# A minibinder for a Salinibacter GIY-YIG nuclease family protein

Target sequence: MGTADMRERQYYTYIMASRSGVLYVGMTNNLPRRVREHRRKEADSFTASYNVTRLVWYRAFPRPQDAIAAEKKIKGWLRKKKVALIEEKNPSWKDLGSAVMEEAR

Starting binder sequence: QEEDEETPFQKLLKRAARRFPRLVHRLRRRGIISDRQASRLNSAFFELLLAIDPDVNVFEDDSPEGRRRARARRRAAAAQ

Backbone model:
């Protein structure tokens, strides 16, 4: 009954990774589009240079301020804490990007 | 706790991680290396940095300019 509204107004904090281990933390209101931008190396020069194209973690929020606060907190962590967060739900470091883009079609 | 502060050495490694791709890009533009070689150099360099210090946080830009850009991106995303 009311599920469509939450999908259209969700905000995301996410972590992208390269195969070499670079981690990138971001926030977006359109996760499938943002993943596509990273895969096409159109997000920014740093992530493009390091092939940071794999979505390894994300979390949805109904309010943008919550996603922003989560982004700022996670960005401030050293690598090992980001790794612990990822491995809690994604211990095999699977690329979640294809599933996220598939669900958005 | 112990992950709140970067050491001066970690800050040096972060600067190196951000600057190395600029050199690689110039070599690629000049035709000295291929796109594949450029990608491999960047990956190998970052793996070296992790071998030196596995706790380095390379994507955080703590400069005043970087903080301004991060704030602008957050504002733009929230406005949509």

The target is a GIY-YIG nuclease family protein from Salinibacter. Its site includes a largely uncharged patch around G21, V22, F46, S49 and Y50, a basic stretch from K75 to K82, and a nonpolar surface formed by M27, P64 and I68. The 80-residue binder meets the first patch with helices 1 and 2, the basic stretch mainly with its N-terminal tail and the loop after helix 2, and the nonpolar surface with helix 3.

Every structure and binding outcome here comes from prediction, and none has been measured. Each round changes the running best, which is initially the starting design.

## Helices 1 and 2 and the outlying contacts

Round 1 makes the change L50W in helix 2, where the leucine rests against target R79. The modelled interaction gets much weaker, and the variant has no reliable placement on the target. A bulky indole may not fit where leucine lies beside the arginine.

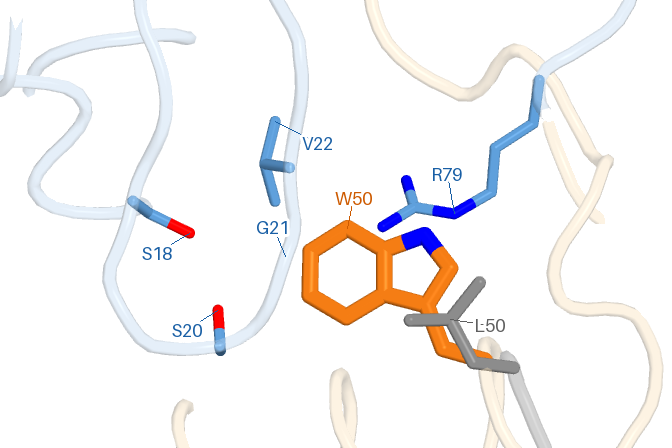
L50W overlaid on the earlier pose, with the old side chain gray, the new one orange, and target S18, S20, G21, V22 and R79 blue. In every panel, a dashed line is a polar contact in that particular model; the text goes by what most predictions agree on, which may be fewer bonds.

In round 2, F45S replaces a helix 2 phenylalanine that only grazes target Y50. The result is a far weaker modelled interaction, with no dependable pose. So slight a contact does not explain the loss, and the ring may instead support the binder's own fold.

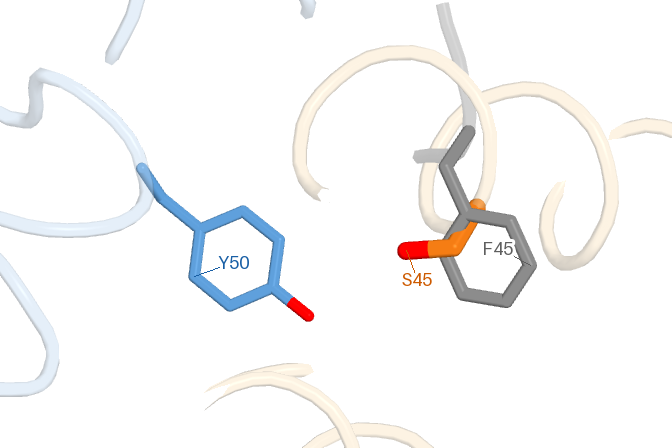
F45S beside target Y50.

Round 3 combines S39N+S43Q+D55W+R74M. In helix 2, S39 hydrogen-bonds to target N51 and S43 brushes target S20, while D55 in the loop lies against target K80. R74 in helix 3 leans on target I68 and K72 and forms a salt bridge with E71, close to the like charges of K72 and K75. The modelled interaction weakens sharply, and the pose becomes uncertain. Losing the salt bridge is one plausible cause among the four changes.

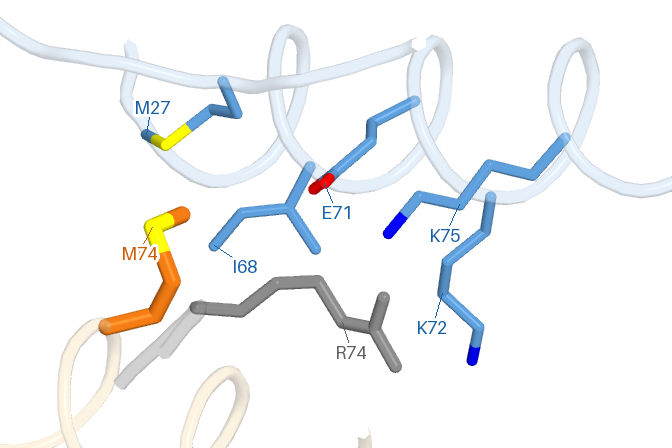
R74M overlaid on the earlier pose, near target M27, I68, E71, K72 and K75.

Round 4, A17D+R74V, alters the same arginine along with A17 of helix 1, whose backbone hydrogen-bonds to target Y50. Again the modelled interaction is much weaker, with no clear docking position. Valine cannot pair with target E71, and aspartate brings a charge close to Y50, so either could be responsible.

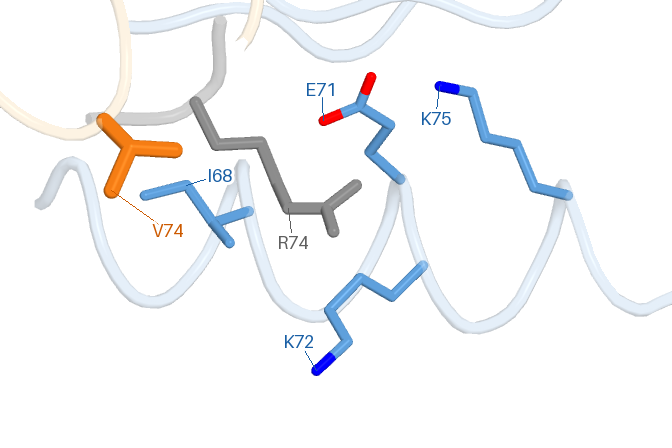
R74V overlaid on the earlier pose, near target I68, E71, K72 and K75.

Round 5 tests S43L alone, at the serine that lightly touches target S20. The modelled interaction gets weaker, and the binder cannot be placed with confidence. This edge of helix 2 may prefer a small polar residue, though the contacts offer little explanation.

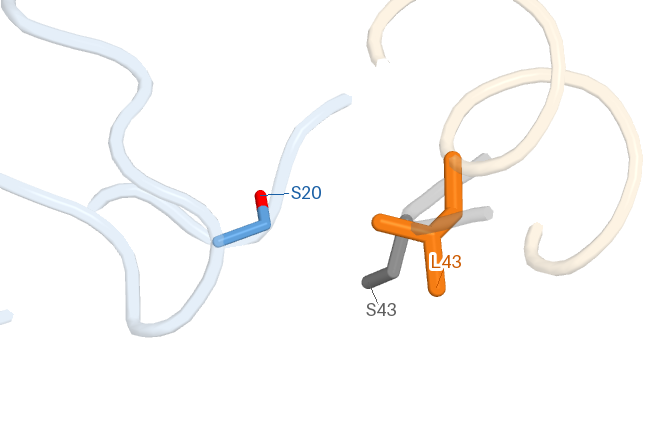
S43L beside target S20.

Round 6 brings N42I+F46W+D55Y+Q80S. Binder N42 hydrogen-bonds to the backbone of target S49 and lies against Y50, while binder F46 sits on target G21, V22 and Y50. D55 meets target K80, and the terminal Q80 just reaches target N29. A much weaker modelled interaction follows, without a trustworthy pose. Isoleucine cannot make the asparagine's hydrogen bond and tryptophan may crowd the patch, but the effects cannot be separated.

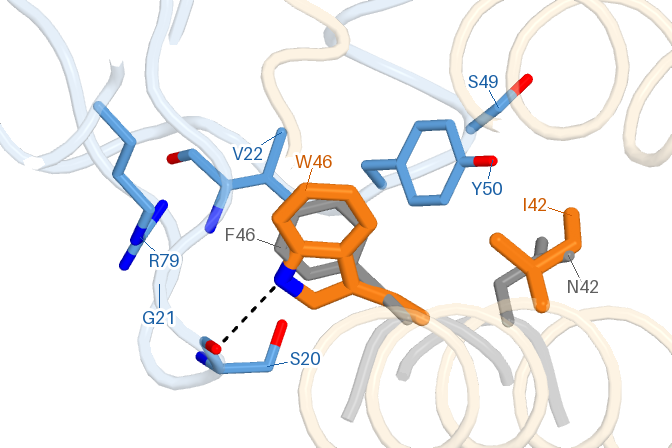
F46W and N42I among target S20, G21, V22, S49, Y50 and R79.

Round 7 makes the single change F46L, at the helix 2 ring that covers target G21, V22 and Y50. The modelled interaction weakens, leaving the pose in doubt. Leucine is also hydrophobic, so the size and flat shape of phenylalanine probably matter on this surface.

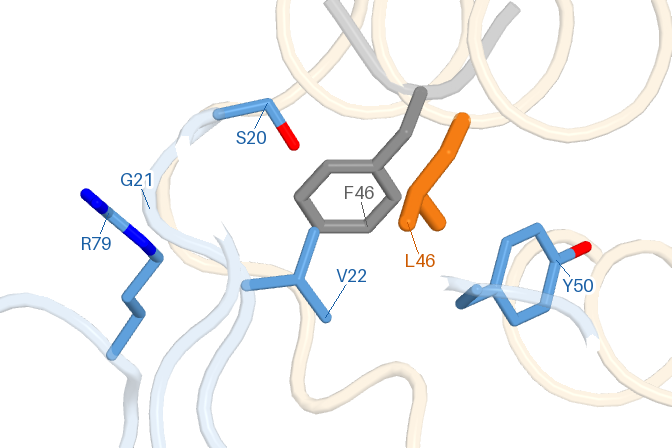
Binder F46L near target S20, G21, V22, Y50 and R79.

## The basic stretch and the Y50 patch

In round 8, D55G removes the loop side chain that rests on target K80. The modelled interaction gets stronger, and D55G joins the running best. G55 makes only glancing contact with target R79, so new packing does not explain the gain. Glycine allows backbone angles that other residues disfavor, which may help the loop settle against the target.

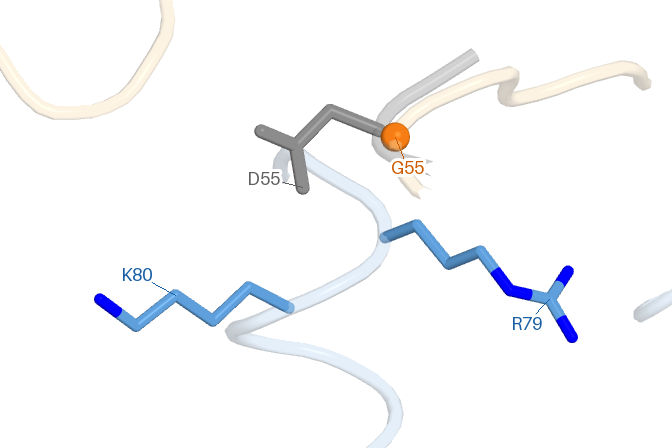
D55G near target R79 and K80.

Round 9 changes the neighboring residue with P54V, at a proline that scarcely reaches target R79. The modelled interaction becomes far weaker, and no convincing pose emerges. Proline restricts the backbone, so its contribution probably lies in shaping the loop.

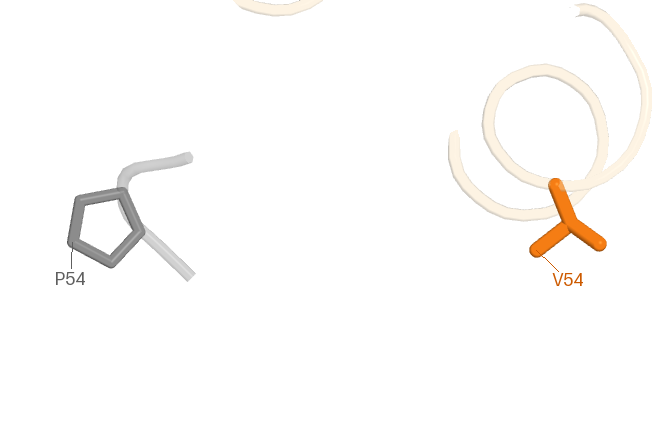
P54V overlaid on the earlier pose, with no target residue close enough to draw.

Round 10 pairs E5Y+N42F. E5 in the tail skims target L78, and N42 lies against target S49 and Y50 while hydrogen-bonding to the S49 backbone. Together the changes weaken the modelled interaction greatly and leave the placement unresolved. A ring at position 42 adds bulk and cannot make that bond, a likely cause, although E5Y may contribute.

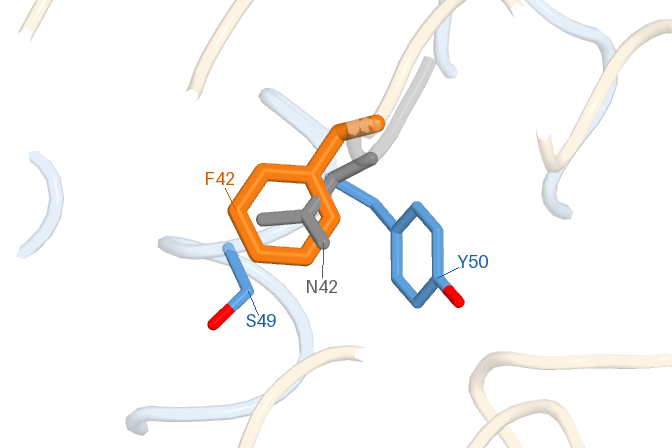
N42F overlaid on the earlier pose, beside target S49 and Y50.

Round 11 applies E3A+N42L+G55R+A78I. Besides N42 and its bond to target S49, this involves the E3 salt bridge to target K81, the light touch of G55 on target R79, and the packing of A78 against target P64. The modelled interaction is much weaker, and the pose is unreliable. Arginine at 55 may be repelled by the basic stretch. All three hydrophobic replacements of N42 have accompanied large losses, which suggests its hydrogen bond matters, though none is tested alone.

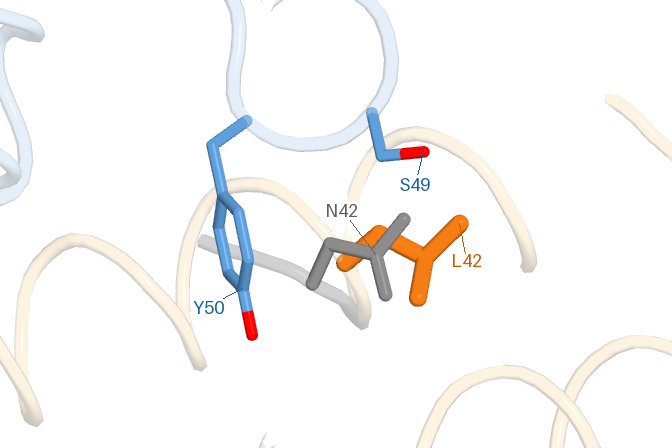
N42L overlaid on the earlier pose, beside target S49 and Y50.

Round 12, A17S, adds a hydroxyl to the alanine whose backbone bonds to target Y50. This small change makes the modelled interaction far weaker, with no well-defined complex. Serine has the same backbone groups, so the bond alone does not explain it. A polar side chain may disturb local packing or the helix, which would also fit A17D in round 4.

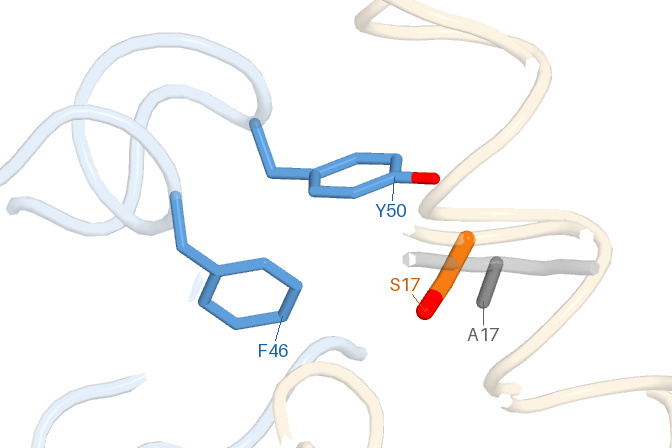
A17S overlaid on the earlier pose, near target F46 and Y50.

## The loop along the target's strand

Round 13 introduces H25R+F59D. H25 in helix 1 has no lasting contact with the target, and F59 in the loop rests on target K75. The modelled interaction strengthens, and both changes are carried forward.

R25 hydrogen-bonds to target S49. D59 lies against target Y24, hydrogen-bonds to the backbone of V25 and forms a salt bridge with K75. Elsewhere, binder E60 loses a hydrogen bond to target Y24, and binder R74 is no longer near the like charge of target K75. A carboxylate seems well suited to a spot offering both a lysine and a strand backbone, but the gain belongs to the pair of changes.

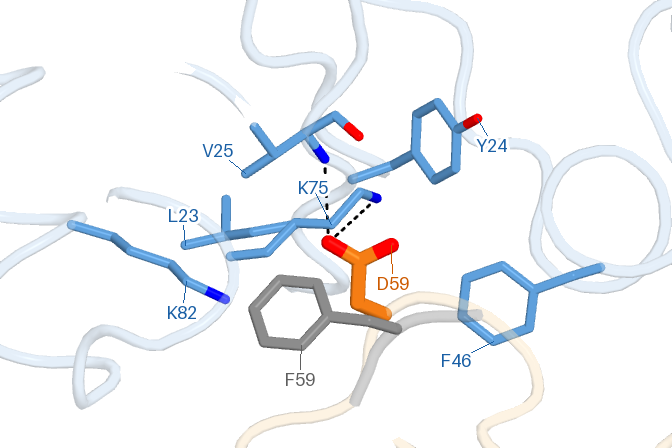
F59D among target L23, Y24, V25, F46, K75 and K82.

In round 14, V58H replaces the loop valine that contacts target F46. The modelled interaction weakens greatly, and the binder's position becomes uncertain. Histidine is larger and more polar, and probably fits poorly where a compact hydrophobic group meets the ring.

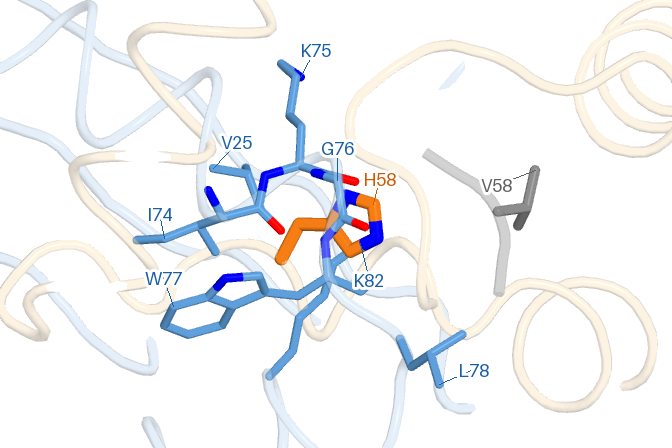
V58H overlaid on the earlier pose, near target V25, I74, K75, G76, W77, L78 and K82.

## Helix 3, the chain ends and the R79 flank

Round 15 combines D4I+K11R+E47A+Q80S. D4 in the tail brushes target L78, K11 in helix 1 has no persistent contact, E47 in helix 2 lies on target S20, and the backbone of Q80 hydrogen-bonds to target R9. A stronger modelled interaction results, and all four changes enter the running best. S80 now hydrogen-bonds to target N29, A47 only grazes target S20, and I4 and R11 engage the target no more than their predecessors. The new bond may secure the C-terminus, and alanine may steady helix 2, but neither effect is isolated.

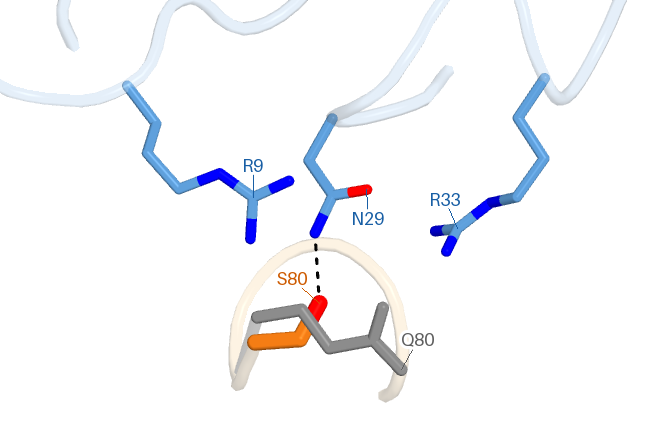
Q80S near target R9, N29 and R33.

Round 16 makes R73I in helix 3, where the arginine hydrogen-bonds to target Y24 and sits near the like charge of target R34. The modelled interaction gets much weaker. I73 settles on target M27, binder A77 reaches target P64, and binder R69 now presses against target R34, so a like-charge pairing remains. Binder R74 loses its salt bridge to target E71 and its packing on K72, and binder F46 loses contact with target S20. R73 may therefore hold helix 3 in position for its other contacts.

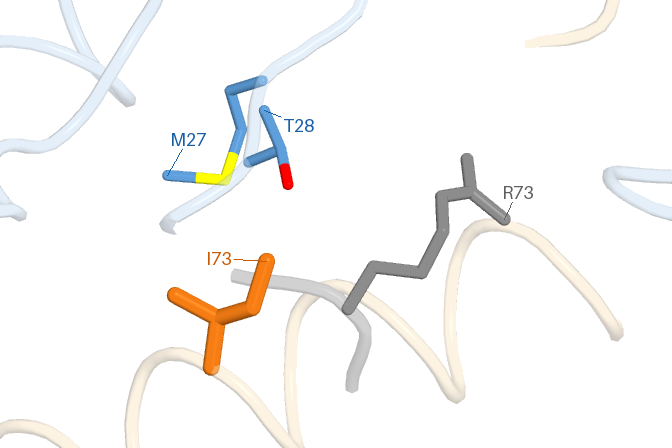
R73I near target M27 and T28, with the old binder overlaid on the new pose.

Round 17 tries E2N+V56E+A78G+S80R. E2 in the tail now has no regular partner, V56 in the loop just touches target R79, A78 rests on target P64, and S80 bonds to target N29. The modelled interaction comes out far weaker, with no secure pose. Glycine could both remove packing and fray the end of helix 3, although any of the four changes may contribute.

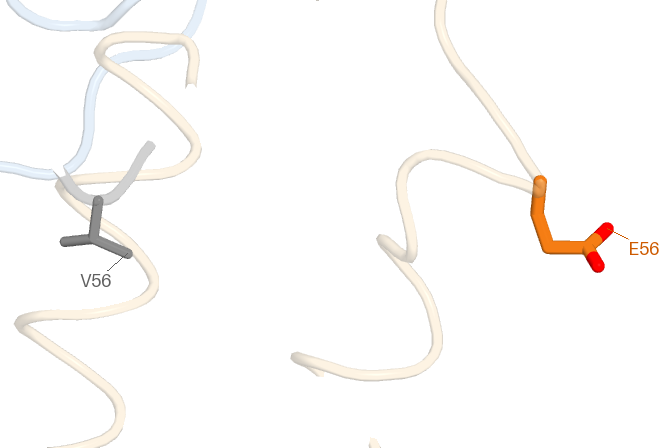
V56E overlaid on the earlier pose, with no target residue close enough to draw.

Round 18, L50N, revisits the helix 2 leucine, which now lies against target G21 and R79. The modelled interaction is much weaker, and the variant cannot be reliably positioned. Taken with L50W, this suggests that the position needs both nonpolar character and moderate size.

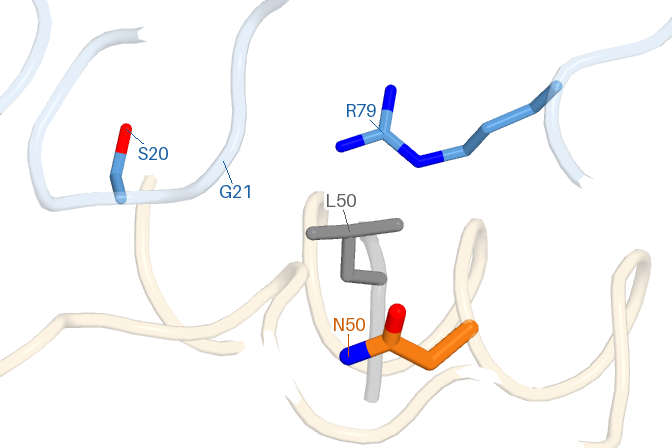
L50N near target S20, G21 and R79.

In round 19, A77L enlarges a helix 3 alanine that sits on target M27 and T28 and hydrogen-bonds through its backbone to N29. The modelled interaction is essentially unchanged, and the running best keeps alanine. L77 spreads over target Y11, M27, T28, N29, P64 and I68, and binder R74 gains contact with M27. However, the backbone bond is gone and binder A78 leaves target P64, so gains and losses may cancel.

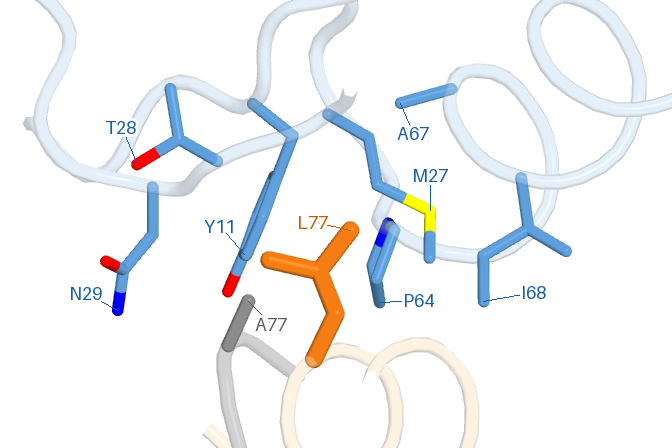
A77L among target Y11, M27, T28, N29, P64, A67 and I68.

## The interface as a whole

The overall best is the design from round 15, carrying D4I+K11R+H25R+E47A+D55G+F59D+Q80S. Its modelled interaction is much stronger than that of the starting design, and its interface is predicted with confidence.

Final binder sequence: QEEIEETPFQRLLKRAARRFPRLVRRLRRRGIISDRQASRLNSAFFALLLAIDPGVNVDEDDSPEGRRRARARRRAAAAS

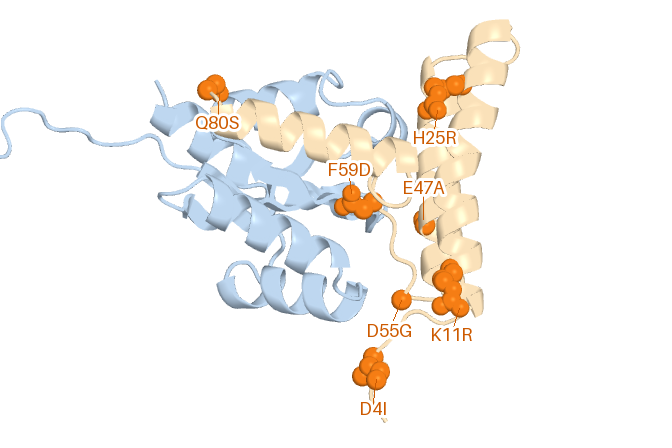
The final complex, with the target pale blue, the binder pale orange and side chains that differ from the start as orange spheres.

On the patch around target G21, S49 and Y50, the predictions favor a close fit from the binder: alanine at 17, phenylalanine at 46 and leucine at 50. Hydrogen bonds from binder R25, S39 and N42 border this packing. Binder S43 and F45 are also worth keeping despite their slight contacts.

In the binder's loop, they favor proline at 54, glycine at 55 and a compact hydrophobic residue at 58. Polar groups meet the basic stretch, with binder N57 bonding to the target's W77 backbone and K82, and binder D59 and D61 pairing with target K75. In helix 3, they favor arginines at 73 and 74 for target Y24 and E71, though only R73 is tested alone. Alanines at 77 and 78 suffice for the nonpolar surface, and serine at 80 reaches target N29.

The predictions disfavor polar replacements at binder positions 17, 45, 50 and 58, extra bulk at 50, and, less certainly, hydrophobic residues at 42. They also caution against removing a hydrogen-bonding arginine merely because a like charge lies nearby.